Target, the YrhB domain-containing protein from Actinomycetes (possibly one domain of it): MILRDAWHRAQEMLDSTIRVRHPVEIVICAVVEHETAWAFAYNTRPFLENADFLAGLVGNGPVVVPKNGDSPFLASSARPILEQLDQLDQLASEA
Starting binder, a nanobody numbered sequentially along the chain: EVQLVESGGGLVQTGDSLRLSCAASGSIDSISDMAWFRQAPGKQRELVARVNSGGIAGYADFAKVRFTISRDTAKQTVYLQMSSLRPEDTAVYYCAVLNPFASYWGQGTQVTVSS

Backbone model:
Amino acid sequence: MILRDAWHRAQEMLDSTIRVRHPVEIVICAVVEHETAWAFAYNTRPFLENADFLAGLVGNGPVVVPKNGDSPFLASSARPILEQLDQLDQLASEA
Amino acid sequence: EVQLVESGGGLVQTGDSLRLSCAASGSIDSISDMAWFRQAPGKQRELVARVNSGGIAGYADFAKVRFTISRDTAKQTVYLQMSSLRPEDTAVYYCAVLNPFASYWGQGTQVTVSS
Repeated sequence: MILRDAWHRAQEMLDSTIRVRHPVEIVICAVVEHETAWAFAYNTRPFLENADFLAGLVGNGPVVVPKNGDSPFLASSARPILEQLDQLDQLASEA
Repeated sequence: EVQLVESGGGLVQTGDSLRLSCAASGSIDSISDMAWFRQAPGKQRELVARVNSGGIAGYADFAKVRFTISRDTAKQTVYLQMSSLRPEDTAVYYCAVLNPFASYWGQGTQVTVSS
């Protein structure tokens, strides 16, 4: 799965889940590639473009898009994303 | 991994000033913001102030006039100067480091403002 396809899947998830609850536009602002998945950070356009901190999301976990085609999901914001993905891969290999 | 230690809380009287400090250990990337939140008994945690790595700050409406956030990027430390304190400012104040992928929180410091 190439970045463009993963980005579109992440954006679709954001549009159907987080965007529905927020009147302002939700924008992907960062991406990290892991061996088995892509991870996308996002926030509101007013926060990202105008430093409108009251409009910004806090505690929102990144969207993970597995390269194998499995459904995207939200990861925790409480730990580094690469560590979370490493742990998920380790648990899957042990199962 | 980032660890945060708040200090400077305590018991003060209405009208007093108080300065909170929070130092982060571990690496903070250059795009991380630092922030103060508070949680009063029976209420949800709420943003007090947030400052980005470039020093641009934003404040909740209740804090705009009376509170000032600042940071020392070299020391990975954020401050909250609180003035004209009121009983409704009584809360646990939490320091946070926020980056696009993660949020890290301190254990909190109690601020109590007596009438």

Nothing here was tested at the bench: the structures and the effects on binding are all computed by models.

## Phe101 to Arg

Is binding to the target enhanced by the Phe101 to Arg edit, compared with the parent, meaning the best design so far?

Prediction: No, strongly diminished. The parent stays as it is.

Phe101 sits in CDR3, the binder's third binding loop. In the parent it lies against the target's Ala30, Val31, Val32, Ala39, Phe40, Ala41, Pro62 and Ile81. The model cannot place Arg101 reliably, so its new contacts are unknown. A likely reason for the loss is that a charged side chain suits such nonpolar surroundings badly.

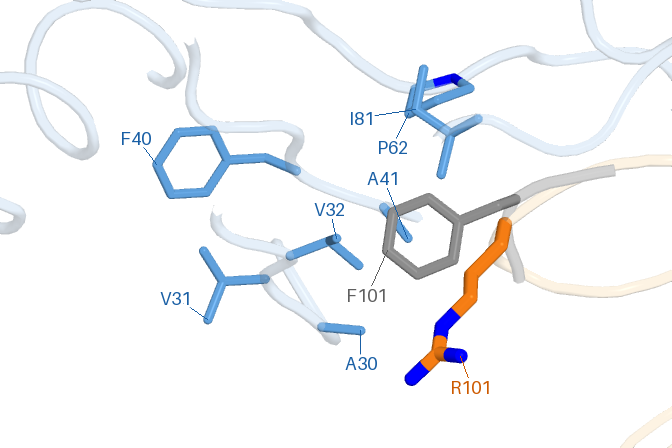
Phe101 to Arg, with the old side chain gray, the new one orange and target residues including Val31, Phe40 and Ile81 blue. In every panel, a dashed line is a polar contact in that particular model; some don't hold up in repeat predictions, and the text doesn't count them.

## Ser103 to Ala

Does the Ser103 to Ala edit reduce binding to the target?

Prediction: No, binding holds at about the parent's level. The edit is not carried forward.

Ser103, also in CDR3, forms a hydrogen bond between its own backbone and the backbone of the target's Ser77. Ala103 keeps that bond. Only the small hydroxyl group is gone, and the inference is that it contributes little here.

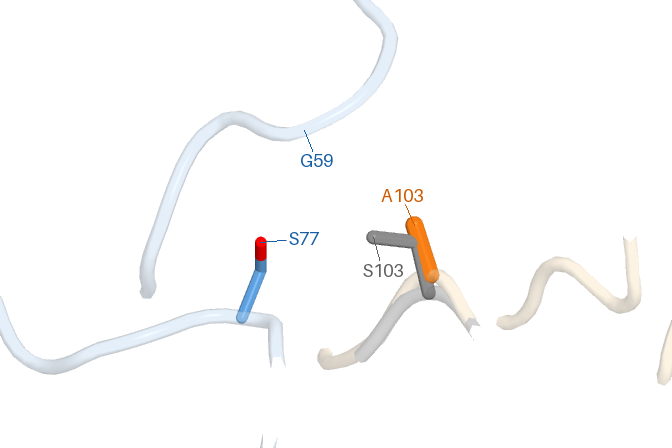
Ser103 to Ala, beside the target's Gly59 and Ser77.

## Ser103 to Asp

Does Ser103 to Asp confer improved recognition of the target?

Prediction: No; recognition is about the same. The parent remains.

The contacts might suggest otherwise. Asp103 keeps the backbone bond to the target's Ser77, adds another hydrogen bond to that residue, and reaches the backbone of Gly59 with its side chain. Elsewhere, the binder's Asn52 now packs against the target's Phe53. Why these additions bring no predicted gain, the contacts do not say.

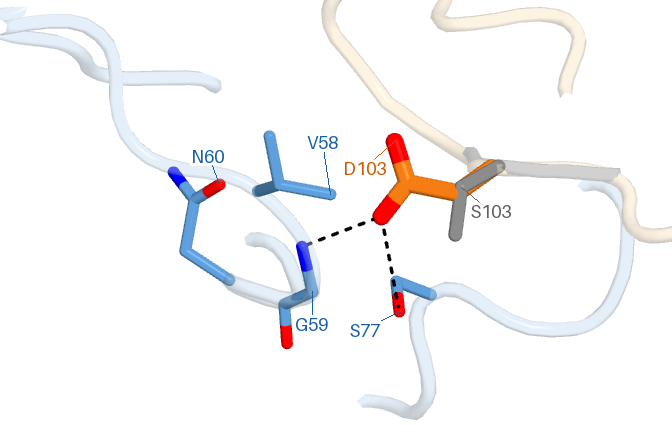
Ser103 to Asp, with the target's Val58, Gly59, Asn60 and Ser77.

## Asp33 to Glu

Tag the Asp33 to Glu design with one of: better, worse, tie.

Prediction: Worse, by a wide margin. The parent is kept.

Asp33 belongs to CDR1 and makes only slight contact with the target's Phe47 and Phe53. Glu carries the same negative charge on a longer side chain, and the model finds no dependable position for it. Since charge is unchanged, the extra length may be what fits poorly.

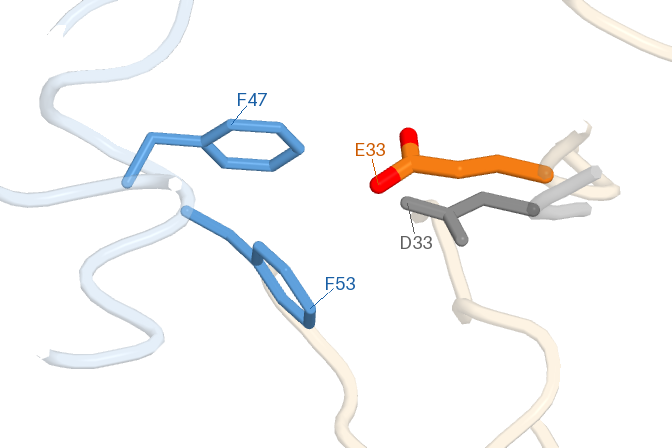
Asp33 to Glu, near the target's Phe47 and Phe53.

## Arg50 to Gly

How does the Arg50 to Gly design stack up against the parent on binding?

Prediction: Ahead of it. This design becomes the new parent.

Arg50, in CDR2, packs against the target's Phe47 and Phe53. Gly50 has no side chain and keeps only a light touch on Phe53. Its neighbors change too: the binder's Asp33 now packs on Phe53 and Ile56 on the target's Ala51, while Leu98 gives up Val58. Perhaps removing the bulky arginine makes room for Asp33 and Ile56 to settle closer.

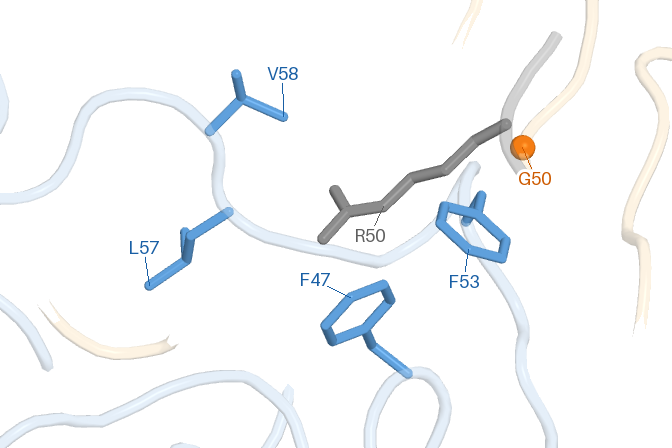
Arg50 to Gly, with the target's Phe47, Phe53, Leu57 and Val58.

## Pro100 to Lys

Rank Pro100 to Lys against the parent: which binds the target more strongly?

Prediction: The edited design appears stronger, and it becomes the parent.

Pro100, in CDR3, only grazes the target's Cys29, Ala30 and Ala41. Lys100 packs properly against Cys29 and Ala30. Lysine is longer than proline and also positively charged; either property could help, and this edit alone cannot separate them.

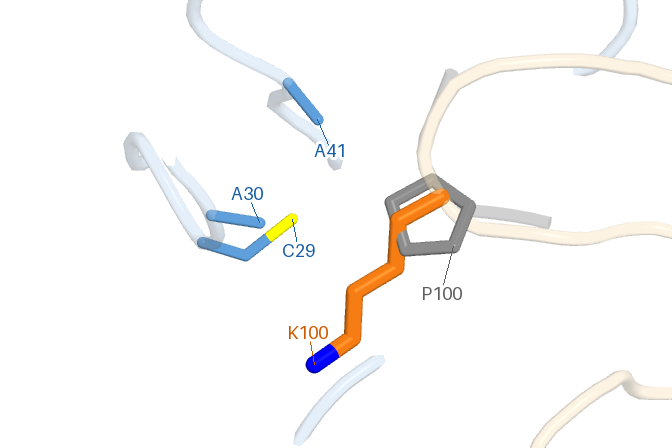
Pro100 to Lys, with the target's Cys29, Ala30 and Ala41.

## Phe101 to Tyr

Is binding to the target enhanced by the Phe101 to Tyr edit?

Prediction: No, greatly diminished. The parent stands.

Tyrosine keeps the aromatic ring and adds one hydroxyl group. Phe101 still has its full set of nonpolar neighbors in the parent, from the target's Ala30 to Ile81, but the model gives no trustworthy placement for Tyr101. The inference is that even one added polar group is unwelcome there.

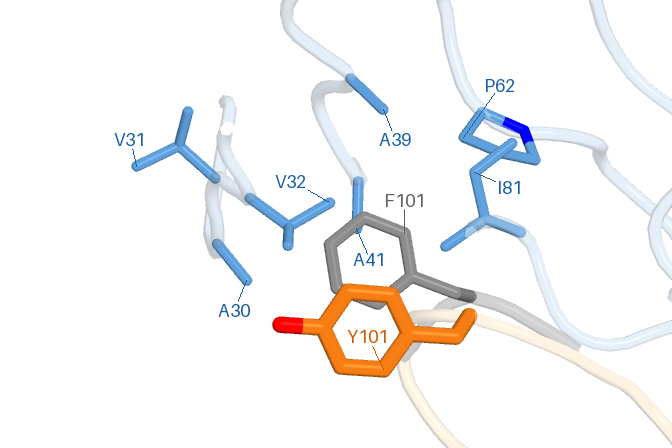
Phe101 to Tyr, laid onto the earlier design's pose beside target residues including Val31, Val32 and Pro62.

## Lys100 to Ile

Does the Lys100 to Ile edit reduce binding to the target?

Prediction: Yes, it reduces it severely. Lys100 stays in the parent.

Look at the contacts and nothing seems lost: Ile100 packs on the target's Cys29 and Ala30, just as Lys100 does. So those contacts do not explain the drop. What has gone is lysine's positive charge and some of its length, and one or both probably matter.

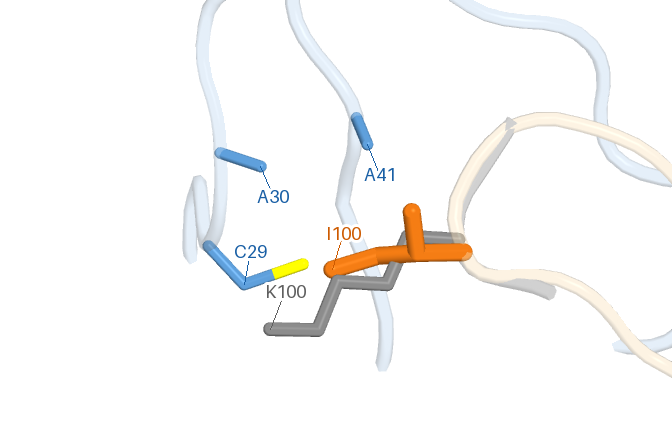
Lys100 to Ile, with the target's Cys29, Ala30 and Ala41.

## Lys100 to Asn

Does Lys100 to Asn confer improved recognition of the target?

Prediction: No, recognition worsens sharply. The parent is unchanged.

Asn100 is polar but uncharged, and shorter than lysine. It still packs on the target's Ala30 but loses Cys29. In addition, the binder's Glu1 now lies close to the target's Glu83, placing two negative charges near each other. Losing lysine's reach and charge is a plausible cause, with that repulsion perhaps adding to it.

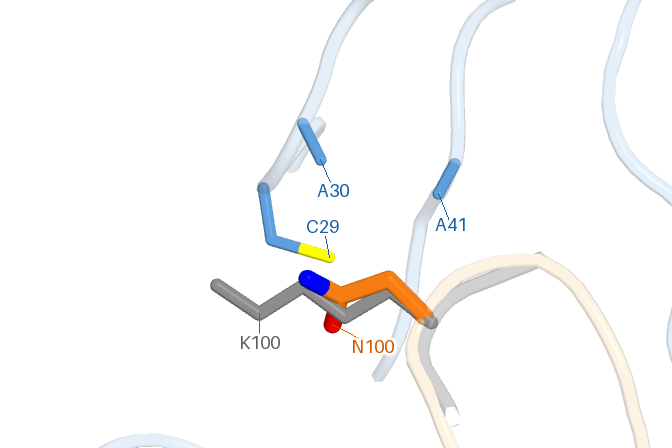
Lys100 to Asn, with the target's Cys29, Ala30 and Ala41.

## Ile56 to Thr with Gly58 to Ala

Two CDR2 edits come together here. Tag the design carrying Ile56 to Thr and Gly58 to Ala with one of: better, worse, tie.

Prediction: Worse, by a large margin. Neither edit is kept.

Thr56 packs on the target's Ala51, as Ile56 does. Ala58 brushes Ala51 and Phe53, as Gly58 does. The binder's Asn52 even gains packing on Ala51. The contacts therefore leave the loss unexplained, and because the edits were made as a pair, neither can be singled out.

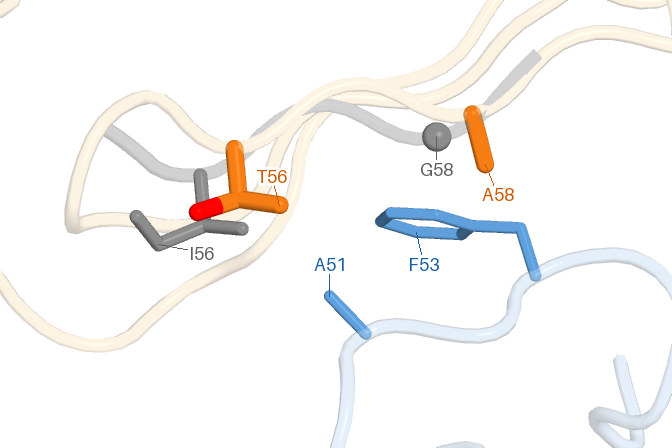
Ile56 to Thr and Gly58 to Ala, with the target's Ala51 and Phe53.

## Phe101 to Leu

How does the Phe101 to Leu design stack up against the parent on binding?

Prediction: Far behind it. Phe101 stays.

Leucine is nonpolar, so this edit keeps the greasy character of Phe101 but removes the aromatic ring. Again the model offers no reliable position for the new side chain among the target's strand residues. It seems that being nonpolar is not sufficient; the size and flat ring of phenylalanine probably count too.

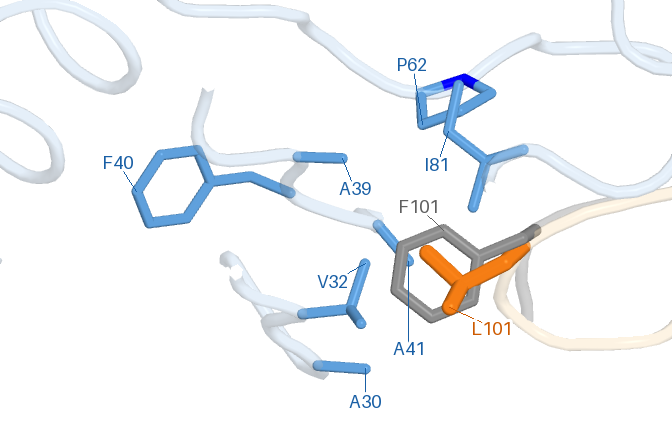
Phe101 to Leu, with target residues including Ala30, Phe40 and Ile81.

## Ile56 to Lys with Ser103 to Thr

Rank the design with Ile56 to Lys in CDR2 and Ser103 to Thr in CDR3 against the parent: which binds the target more strongly?

Prediction: The edited design appears stronger. Both edits enter the new parent.

Lys56 still packs on the target's Ala51. Thr103 retains the backbone bond to Ser77, and its side chain adds a hydrogen bond to the backbone of Gly59. The binder's Leu98 also comes to pack on Phe53. Which edit deserves the credit is unresolved. Asp103 made a similar bond to Gly59 without a predicted gain, so that bond alone is not a safe explanation.

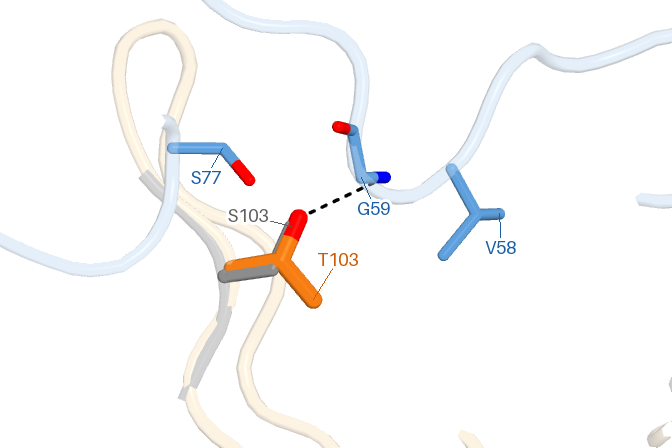
Ser103 to Thr, one of the two edits, with the target's Val58, Gly59 and Ser77.

## Ala102 to Arg

Is binding to the target enhanced by the Ala102 to Arg edit?

Prediction: No, heavily diminished. The parent keeps Ala102.

Ala102, in CDR3, lightly touches the target's Ser77 and Arg79. Arg102 packs more broadly, on Ala78, Arg79 and Pro80, yet the neighboring Thr103 loses its hydrogen bond to Gly59. Placing a positive charge beside the target's own Arg79 is a likely problem.

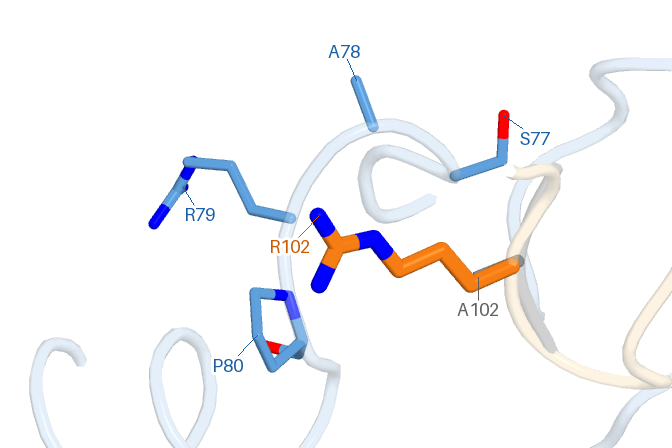
Ala102 to Arg, with the target's Ser77, Ala78, Arg79 and Pro80.

## Leu98 to Tyr

Does the Leu98 to Tyr edit reduce binding to the target?

Prediction: Yes, it plainly reduces it. The parent keeps Leu98.

Leu98, in CDR3, packs on the target's Phe53. Tyr98 packs on Phe47 and Val58 instead. The binder's Asp33 gains contact with Phe47, but Lys100 loses Cys29. The larger tyrosine may disturb a neighborhood that leucine fits.

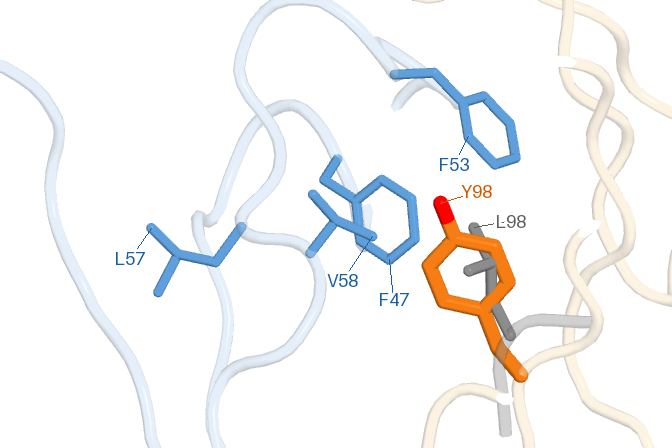
Leu98 to Tyr, with the target's Phe47, Phe53, Leu57 and Val58.

## Tyr59 to Phe

Does Tyr59 to Phe confer improved recognition of the target?

Prediction: No; recognition is nearly unaffected. The edit is not adopted.

Tyr59 lies at the end of CDR2 and has only a faint contact with the target's Leu54. Phe59 has the same one. The hydroxyl that disappears is probably of little consequence at this edge.

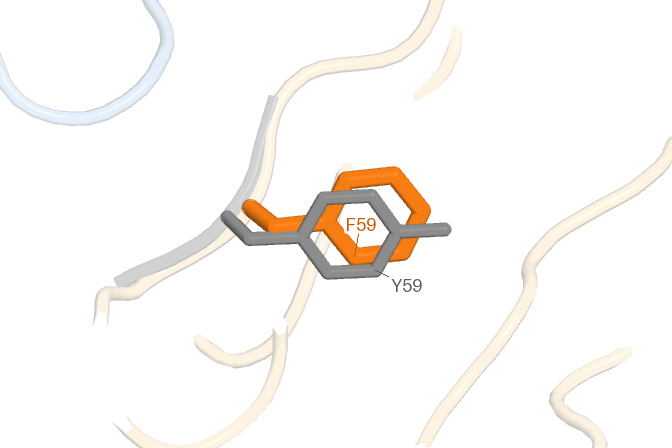
Tyr59 to Phe, where no target residue is close enough to be drawn.

## Lys56 to Arg

Tag the Lys56 to Arg design with one of: better, worse, tie.

Prediction: Tie. The parent keeps Lys56.

Lys56 packs on the target's Ala51. Arg56 does as well, adds packing on Asn50, and forms side-chain hydrogen bonds to the backbone of Glu49 and Asn50. These extras bring no clear predicted benefit. Both side chains are long and positively charged, which may be why they rank alike.

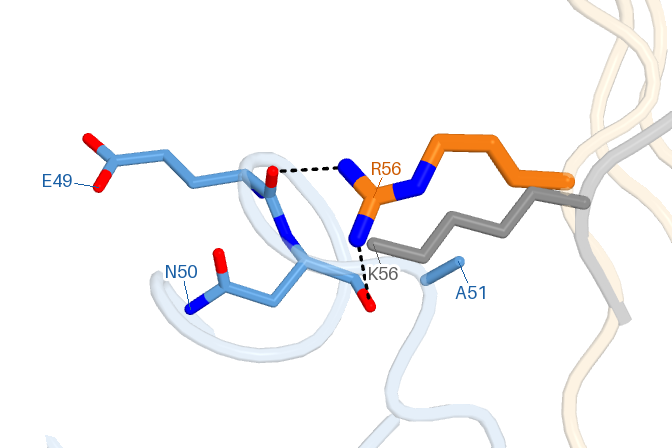
Lys56 to Arg, with the target's Glu49, Asn50 and Ala51.

## Lys100 to Leu with Tyr104 to Phe

How does the design carrying Lys100 to Leu and Tyr104 to Phe, both in CDR3, stack up against the parent on binding?

Prediction: Behind it. Neither edit is carried forward.

Leu100 packs on the target's Ala30 but drops Cys29. Phe104 keeps a slight touch on Ala78 and loses the one Tyr104 had on Pro80. The pair cannot be separated, though losing lysine's charge at position 100 is a reasonable suspect.

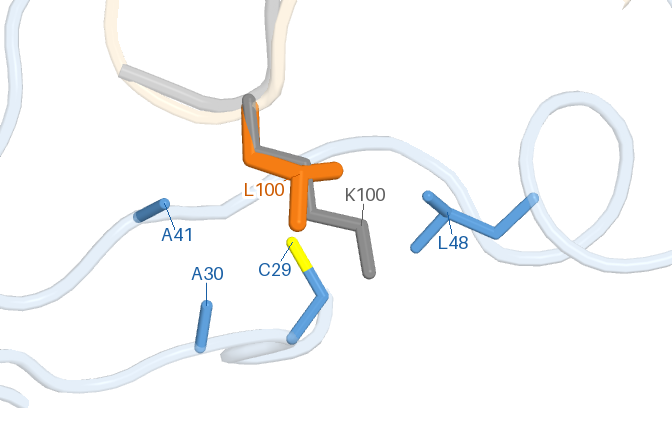
Lys100 to Leu, one of the two edits, with the target's Cys29, Ala30, Ala41 and Leu48.

## The overall best

The overall best is the design that brought in Lys56 and Thr103, on top of Gly50 and Lys100. It is predicted to bind far better than the starting nanobody.

Final binder: EVQLVESGGGLVQTGDSLRLSCAASGSIDSISDMAWFRQAPGKQRELVAGVNSGGKAGYADFAKVRFTISRDTAKQTVYLQMSSLRPEDTAVYYCAVLNKFATYWGQGTQVTVSS

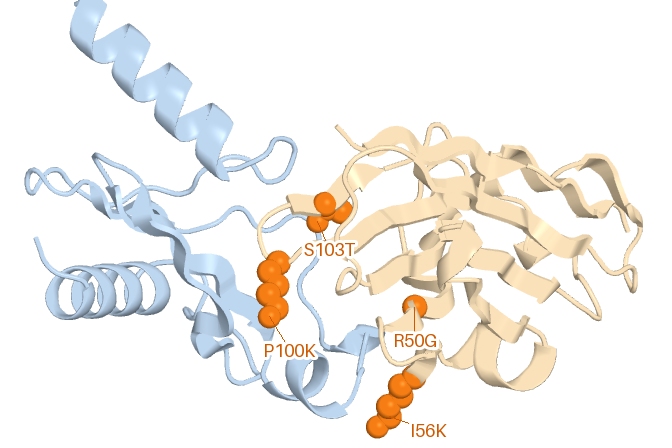
The whole final complex, target pale blue and binder pale orange, with the side chains that differ from the start as orange spheres.

## What this target wants from a binder

The predictions favor phenylalanine at position 101, the center of the interface. Arg, Tyr and Leu all rank far worse there, so avoid charge, an added hydroxyl or a smaller nonpolar side chain.

At position 100, they favor lysine over Pro, Ile and Asn; Leu also lost, though alongside a second edit. At position 50, glycine beats arginine. At position 33, keep Asp rather than the longer Glu, and at 98 keep Leu rather than the bulkier Tyr.

Position 56 appears to suit a long, positive side chain, Lys or Arg, but Lys arrived together with Thr103, so its own share is uncertain. Position 103 looks tolerant: its backbone bond to the target's Ser77 survives every edit tried. At 102, stay small and avoid adding positive charge near the target's Arg79.

The framework residues Phe37, Leu47 and Trp105 supply further nonpolar contact with the target's Phe53, Leu54 and Val58, but no edit tests them.